Mutating a nanobody against an ABFB domain

The target was an alpha-L-arabinofuranosidase B (ABFB) domain-containing protein from Actinomycetes.

Target sequence: MSPLRDSQFRIVPGLANSSGYVSFESVNYPGYYLRHYAYDGQLAANDGTATFAADATFKQVAGLADSSWVSFQSYNYPTRYLRHYDYLLRIDPISTATEKADATFRITS

Starting nanobody, numbered sequentially along the chain: EVQLVESGGGLVKPGGSLRLSCAASGFTFSDYSMAWFRQAPGKEREFVSAINRSGGTAYARSVKGRFTISRDNAKNSLYLQMNSLRAEDTAVYYCAAGRGILLSLSPRGYDYWGQGTLVTVSS

Backbone model:
């Protein structure tokens, strides 16, 4: 499955932890979720394993570049955040202003 | 073919106002969130403002209270009213469109872009 350029997700309770965490289920491919794999984002079918659930679960936190927005911290790699990278999604440590902007999102309905 | 065409840029004195427009075609405008970005010479493109499908807005801290984003879905148009302009607002302003629930402060989160309109704030 290729890294995602498609931002057509719905936000669901986190697969590894439903309290304060979220997962991103594909609108176009029900049962498929955004998960990290070797730090890259990919769209993959939920295989029911604890590892998949952990890879697909994120903590919603105040946006790293703007606190009125949001960022998504990896559940199992908590030093890393979901970010845009070269029109793809991945998880990375975030320090520079550019990286903070790449990791800061607004959820739209 | 998707097109976003900005207009309304120009030269203005500090404290002045401008209204930017962005005419959109080639996609279902009402399905997209829309944003303004700007780029000053030698700098990276930076977020200015966004408006989602439902009319919810966001602003960069540097422009909040001075700029107002709006959209008219019947006219497939996005607007930016810029008041109390400052020298640091000088930049090329770009219209951008993004689909889906995760819009970004980063330009990399947007699918379609215009060619830009220049705003110069100078005495």
């Amino acid at each position: 499955m290729s890294p995602l350029r498609d931002s057509q997700f719905r936000i669901v309770p986190g697969l590894a932890n439903s309290s304060g965490y979220v997962s991103f289920e594909s609108v176009n491919y029900p049962g498929y979720y955004l998960r990290h794999y070797a730090y890259d984002g990919q769209l993959a079918a939920n295989d029911g394993t604890a590892t998949f659930a952990a890879d697909a679960t994120f903590k919603q936190v105040a946006g790293l570049a703007d606190s009125s927005w949001v960022s998504f911290q990896s559940y199992n790699y908590p030093t890393r955040y979901l970010r845009h990278y070269d029109y793809l999604l991945r998880i990375d440590p975030i320090s520079t202003a550019t990286e903070k902007a790449d990791a800061t999102f607004r959820i739209t309905s | 073919e998707v097109q976003l065409v900005e207009s309304g840029g120009g030269l203005v004195k500090p404290g002045g106002s401008l209204r930017l427009s962005c005419a959109a075609s080639g996609f279902t405008f009402s399905d997209y969130s829309m944003a303004w970005f700007r780029q000053a010479p030698g700098k990276e493109r930076e977020f200015v403002s966004a408006i989602n499908r439902s009319g919810g807005t966001a602003y960069a801290r540097s422009v909040k209270g001075r700029f107002t984003i709006s959209r008219d879905n019947a006219k497939n148009s996005l607007y930016l009213q810029m008041n109390s302009l400052r020298a640091e607002d000088t930049a090329v302003y770009y219209c951008a469109a993004g689909r889906g629930i995760l819009l970004s402060l980063s330009p990399r989160g947007y699918d379609y872009w215009g060619q830009g309109t220049l705003v110069t704030v100078s005495s």

All structures and changes in binding were predicted, not measured.

Mutant 1 was L105E+R108Y, in the nanobody's CDR3 loop. L105 had rested against target W69, A101 and T104, while R108 formed a salt bridge with target D102. Predicted binding was severely impaired, and the starting design remained the current lead. No reliable pose emerged. Putting a charge on a largely nonpolar patch and removing a salt bridge could both have hurt.

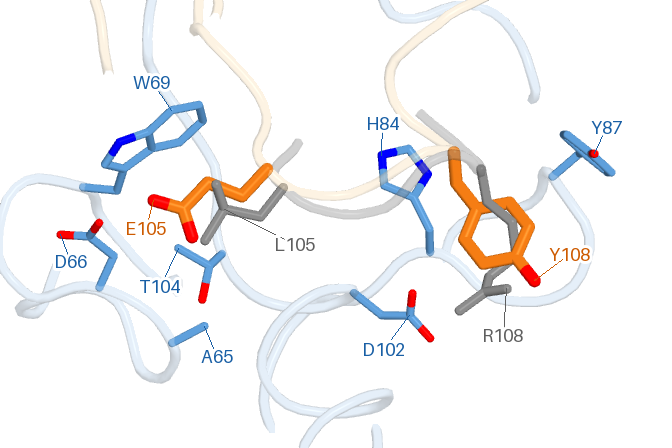
L105E+R108Y overlaid on the earlier pose, with old side chains gray, new ones orange and target residues, including W69 and D102, blue. Dashes in these pictures mark polar contacts in a single prediction; the discussion ignores those that don't recur across predictions.

Mutant 2 was R99L+L105Y. R99 had made a backbone hydrogen bond to target S7, and L105 lay on the patch around target W69. The computed verdict was an improvement, making this the current lead. L99 only grazed S7, but Y105 kept the leucine's contacts, including a backbone hydrogen bond to target T104, and also reached target A65 and D66. The ring's wider coverage probably helped, though neither mutation was tested alone.

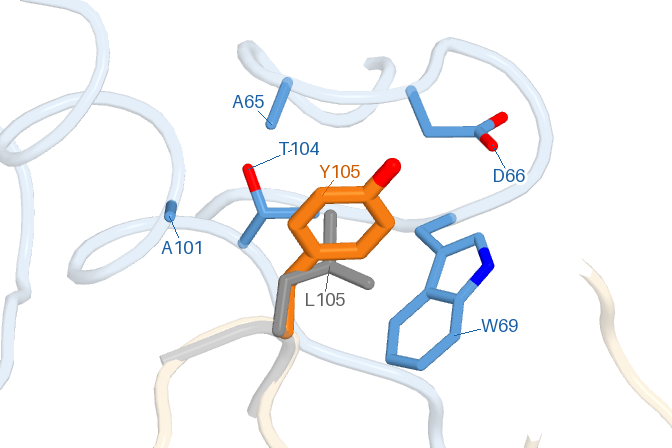
L105Y beside target A65, D66, W69, A101 and T104.

Mutant 3, S54G+Y105H, changed that tyrosine and a CDR2 serine that brushed target S109. Modelled binding was far worse than that of the current lead, so both were dropped. The nanobody could not be placed with confidence. Histidine, although aromatic, may have been too small and polar for the surface around target W69.

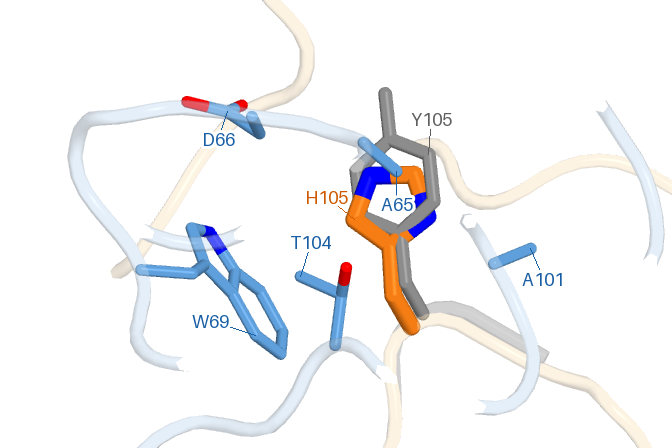
Y105H with target A65, D66, W69, A101 and T104.

Mutant 4 was G98R+L99R, early in CDR3. G98 had no consistent target contact, and L99 only skimmed target S7. With this pair, the nanobody was expected to fall well short of the current lead, which stayed. There was no dependable pose, and the old contacts did not explain the loss. The starting design had accommodated R99, so the trouble may have been two bulky, positive neighbors.

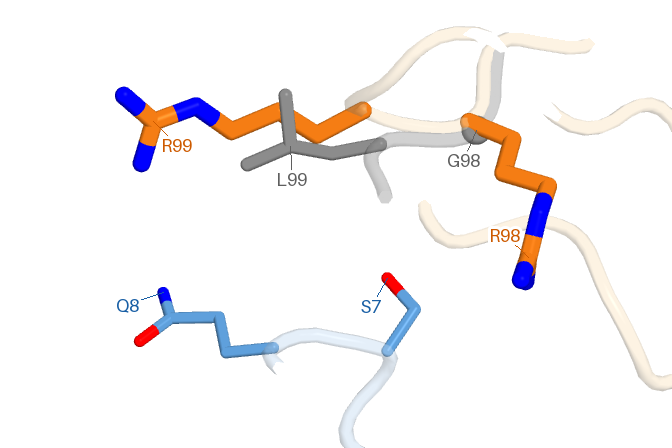
G98R+L99R overlaid on the earlier pose near target S7 and Q8.

Mutant 5 was G100N+S104W. The backbone of G100 had hydrogen-bonded to target T108, and S104 to target H84. The predicted interaction was badly undermined, and the pair was discarded. The binding geometry was uncertain. Losing glycine may have restricted the loop's shape, or tryptophan may have crowded a site suited to a small polar group.

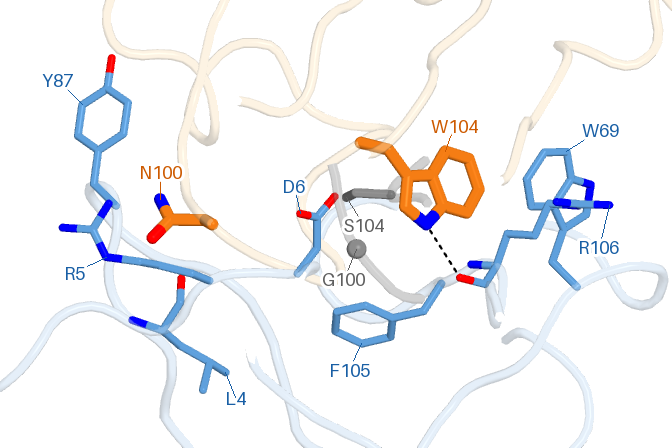
G100N+S104W with target residues including R5, W69, Y87 and R106.

Mutant 6 was A58Y+Y105K. A58, in CDR2, had sat against target W69 and R106, and Y105 also leaned on W69. Binding was computed to be greatly weakened, leaving the current lead in place. No convincing complex formed. Tyrosine may have been too large for the alanine's space, while lysine replaced a broad ring with a flexible, charged chain.

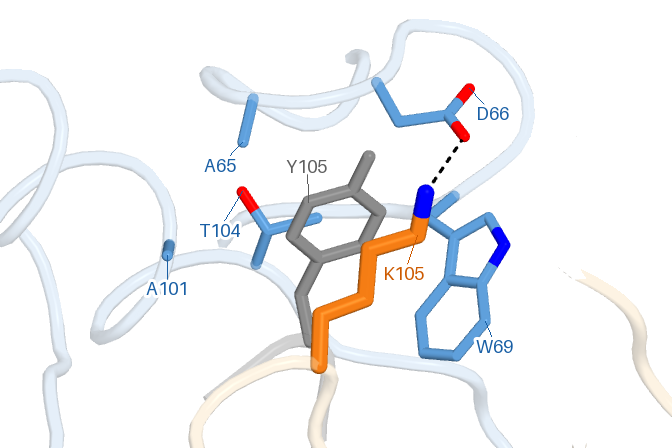
Y105K among target A65, D66, W69, A101 and T104.

Mutant 7 was D31S+Y105Q. D31, in CDR1, had no lasting contact with the target, whereas Y105 covered the patch around target W69 and A101. The prediction was a large impairment, and neither mutation was kept. The pose was unresolved, but glutamine was the likelier cause, since it put a polar amide where a ring had packed.

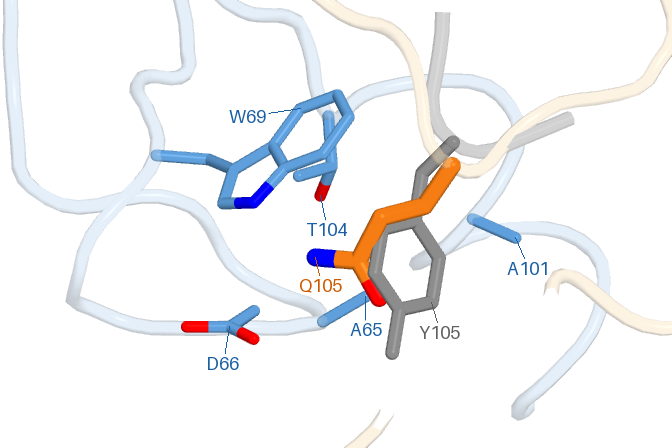
Y105Q overlaid on the earlier pose by target A65, W69 and A101.

Mutant 8, L99T+Y105R, altered the light touch on target S7 and the ring against target W69. Predicted binding fell far below that of the current lead, which was retained. No trustworthy pose was found. Arginine might in principle have paired with target D66, but the result suggested that this site valued nonpolar packing over a complementary charge.

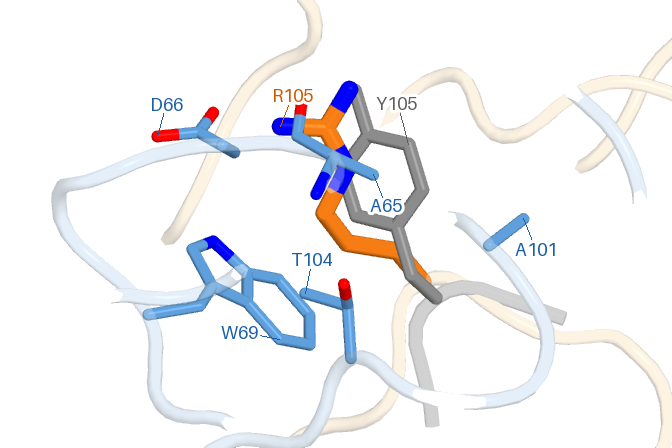
Y105R overlaid on the earlier pose by target D66, W69 and T104.

Mutant 9 was S106D+Y110R. S106 had nestled against target D102 and hydrogen-bonded to it, while Y110 just reached target R5. These mutations sharply weakened the modelled interaction and were set aside. With no clear pose, repulsion was a reasonable guess: the pair placed an acid beside an acid and an arginine near an arginine.

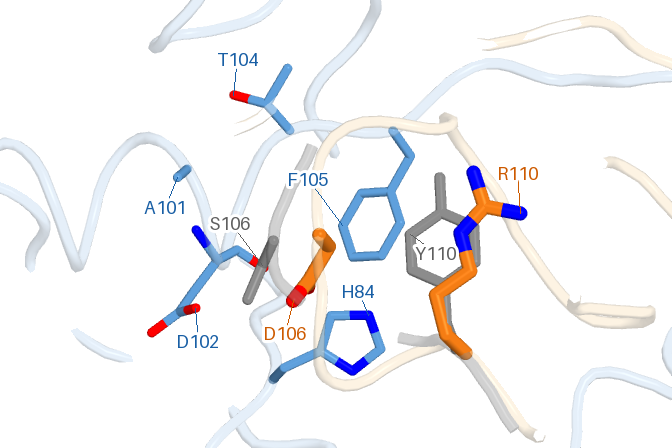
S106D+Y110R overlaid on the earlier pose with target H84, A101 and D102.

Mutant 10 was L103F+S104K. L103 had touched target W69, R106 and T108, pairing its backbone with that of R106, and S104 hydrogen-bonded to target H84. Predicted binding was heavily impaired, so the current lead stood. The new contacts could not be established. A rigid ring may have fitted poorly at 103, or lysine may have been too long to replace the serine's hydrogen bond.

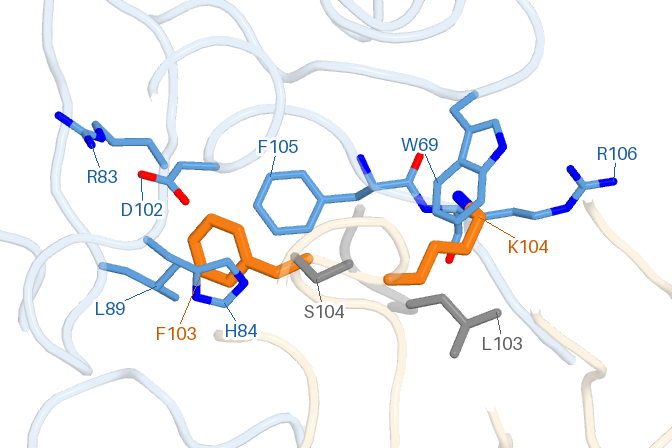
L103F+S104K overlaid on the earlier pose near target W69, R83, H84 and R106.

Mutant 11 was N52S+L103M. N52, in CDR2, had rested on target T108, and L103 on target W69, R106 and T108. The computed verdict was better binding, and this became the current lead. S52 still met T108, while M103 kept the backbone bond and the packing on R106 and T108, though not on W69. Nanobody S104 also gained packing against target H84. A smaller residue at 52 and a more flexible one at 103 may have let the loops settle, but their effects could not be separated.

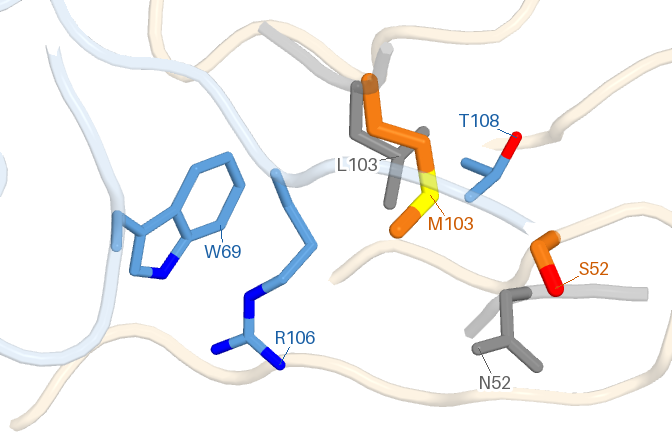
N52S+L103M with target W69, R106 and T108.

Mutant 12 was S33I+G98R. S33, in CDR1, had only brushed target T108, and G98 had no regular partner on the target. Predicted binding surpassed that of the current lead, and both mutations were carried forward. I33 still only brushed T108, and R98 grazed target S7 and H84. Nanobody M103 gained contact with target W69, while I101 lost its packing on target F9. These small shifts did not clearly explain the gain, but R98 was evidently acceptable alongside I33 and L99, so mutant 4's loss probably depended on context.

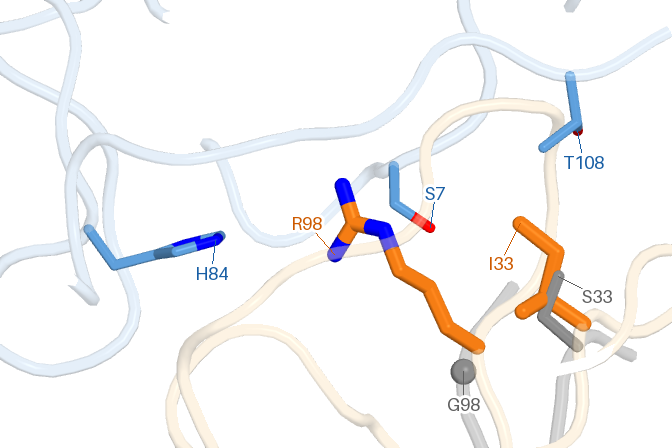
S33I+G98R with target S7, H84 and T108.

Mutant 13 was S52H+A58W, both in CDR2. S52 had lain against target T108, and A58 against target W69 and R106. Carrying both, the nanobody was expected to trail the current lead by a wide margin, and they were dropped. No credible pose emerged. As in mutant 6, large rings may have overfilled spaces where small residues already reached the target.

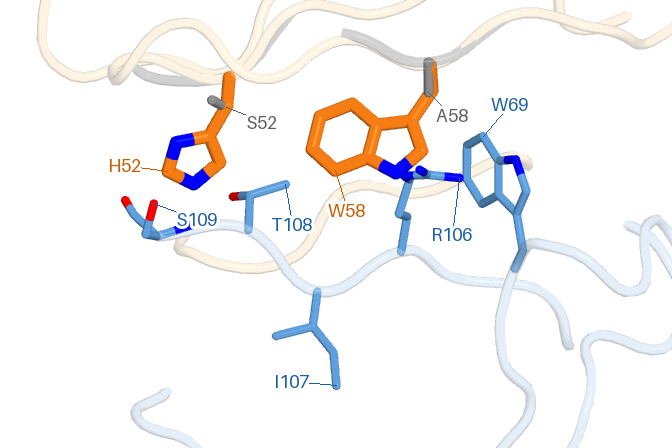
S52H+A58W overlaid on the earlier pose by target W69, R106 and T108.

Mutant 14 was T57R+R108K. T57, in CDR2, had made slight contact with target R106, while R108 lay against target Y87 and formed its salt bridge with D102. The modelled interaction was strongly undermined, and the current lead held. The pose was unreliable. Lysine kept the charge but lacked arginine's flat, hydrogen-bonding tip, which may have mattered, and R57 could have been repelled by target R106.

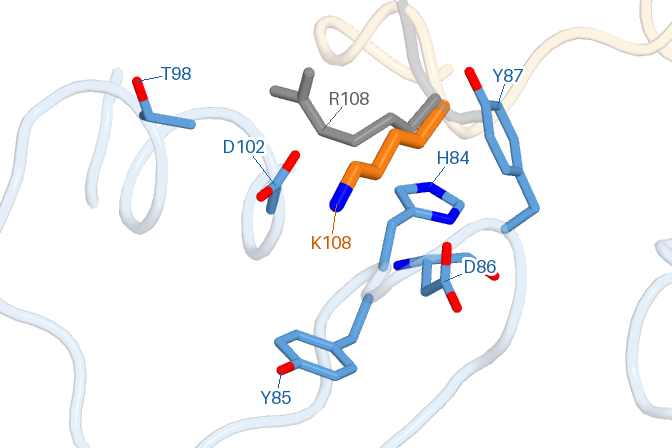
R108K overlaid on the earlier pose near target D86, Y87 and D102.

Mutant 15, S106V+R108L, replaced the residues that held target D102 through a hydrogen bond and a salt bridge. Binding was predicted to be much poorer, and neither mutation was retained. No firm pose was available, but two nonpolar side chains would probably have left that carboxylate without its polar partners.

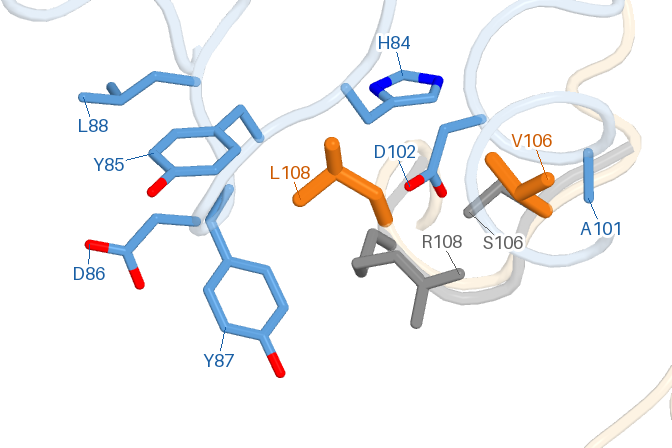
S106V+R108L overlaid on the earlier pose with target Y87, A101 and D102.

Mutant 16 was L102E+Y105M. L102 had tucked against target F72, F105 and I107, and Y105 covered the patch around target W69. The computed verdict was a major impairment, so the current lead stayed. M105 preserved the tyrosine's contacts, but E102 kept only target F105. Elsewhere, nanobody S54 lost a hydrogen bond to target S109, and S106 gained contact with target H84. A charge in a hydrophobic pocket was the likeliest problem, although a cost from methionine could not be excluded.

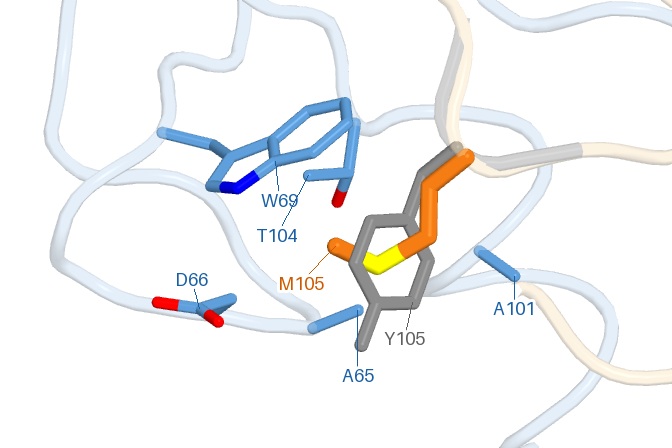
Y105M against target A65, D66, W69, A101 and T104.

Mutant 17 was L99H+L102Y. In the current lead, L99 touched target Q8 and made a backbone hydrogen bond to target S7, while L102 occupied the hydrophobic pocket. Predicted binding was far worse, and the pair was rejected. H99 kept Q8 but lost the S7 bond, and Y102 met target F105 and I107 but not F72. Nanobody I101 regained target F9 but lost its backbone pairing with target T108. Tyrosine may have been too bulky for the pocket, displacing the loop.

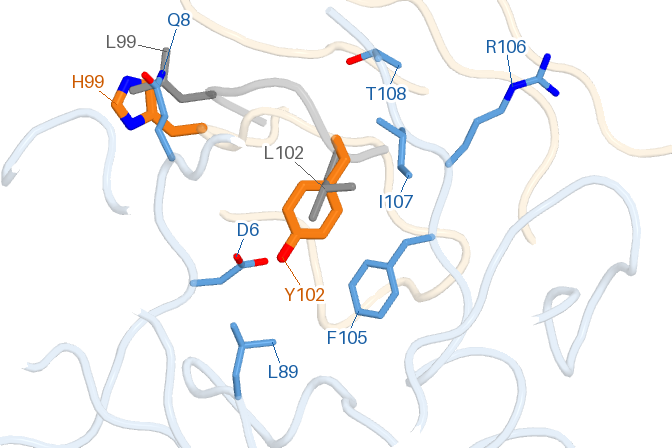
L99H+L102Y with target Q8, F105, I107 and T108.

The best design overall was mutant 12, which carried S33I+N52S+G98R+R99L+L103M+L105Y and was predicted to bind far better than the starting nanobody.

Final sequence: EVQLVESGGGLVKPGGSLRLSCAASGFTFSDYIMAWFRQAPGKEREFVSAISRSGGTAYARSVKGRFTISRDNAKNSLYLQMNSLRAEDTAVYYCAARLGILMSYSPRGYDYWGQGTLVTVSS

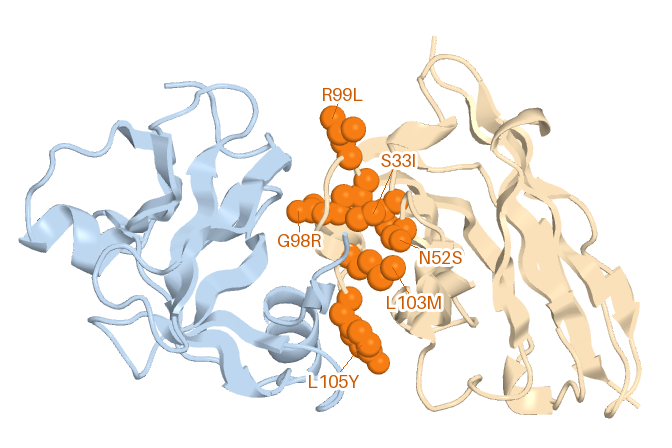
The final complex, with the target pale blue, the nanobody pale orange and side chains that differ from the start as orange spheres.

Against this target, the predictions favored a CDR3 that paired backbone to backbone, with nanobody I101, M103 and Y105 bonding to target T108, R106 and T104, respectively. Along that stretch they preferred leucine at 102 for the pocket of target F72, F105 and I107, a flexible nonpolar chain at 103, and tyrosine at 105 for the surface around target W69. The polar contacts were best served by serine at 104 for target H84, and by serine at 106 and arginine at 108 for target D102. Small residues suited CDR2 positions 52 and 58, while framework E44, F47 and R61 added contacts with target T98, W69 and D66, respectively.

The predictions disfavored designs with a charge or large ring at nanobody position 102, charged or strongly polar residues at 105, bulk at 52, 58 or 104, or the loss of target D102's partners. Because every mutant changed two residues, these preferences remained inferences, best supported at the repeatedly varied position 105.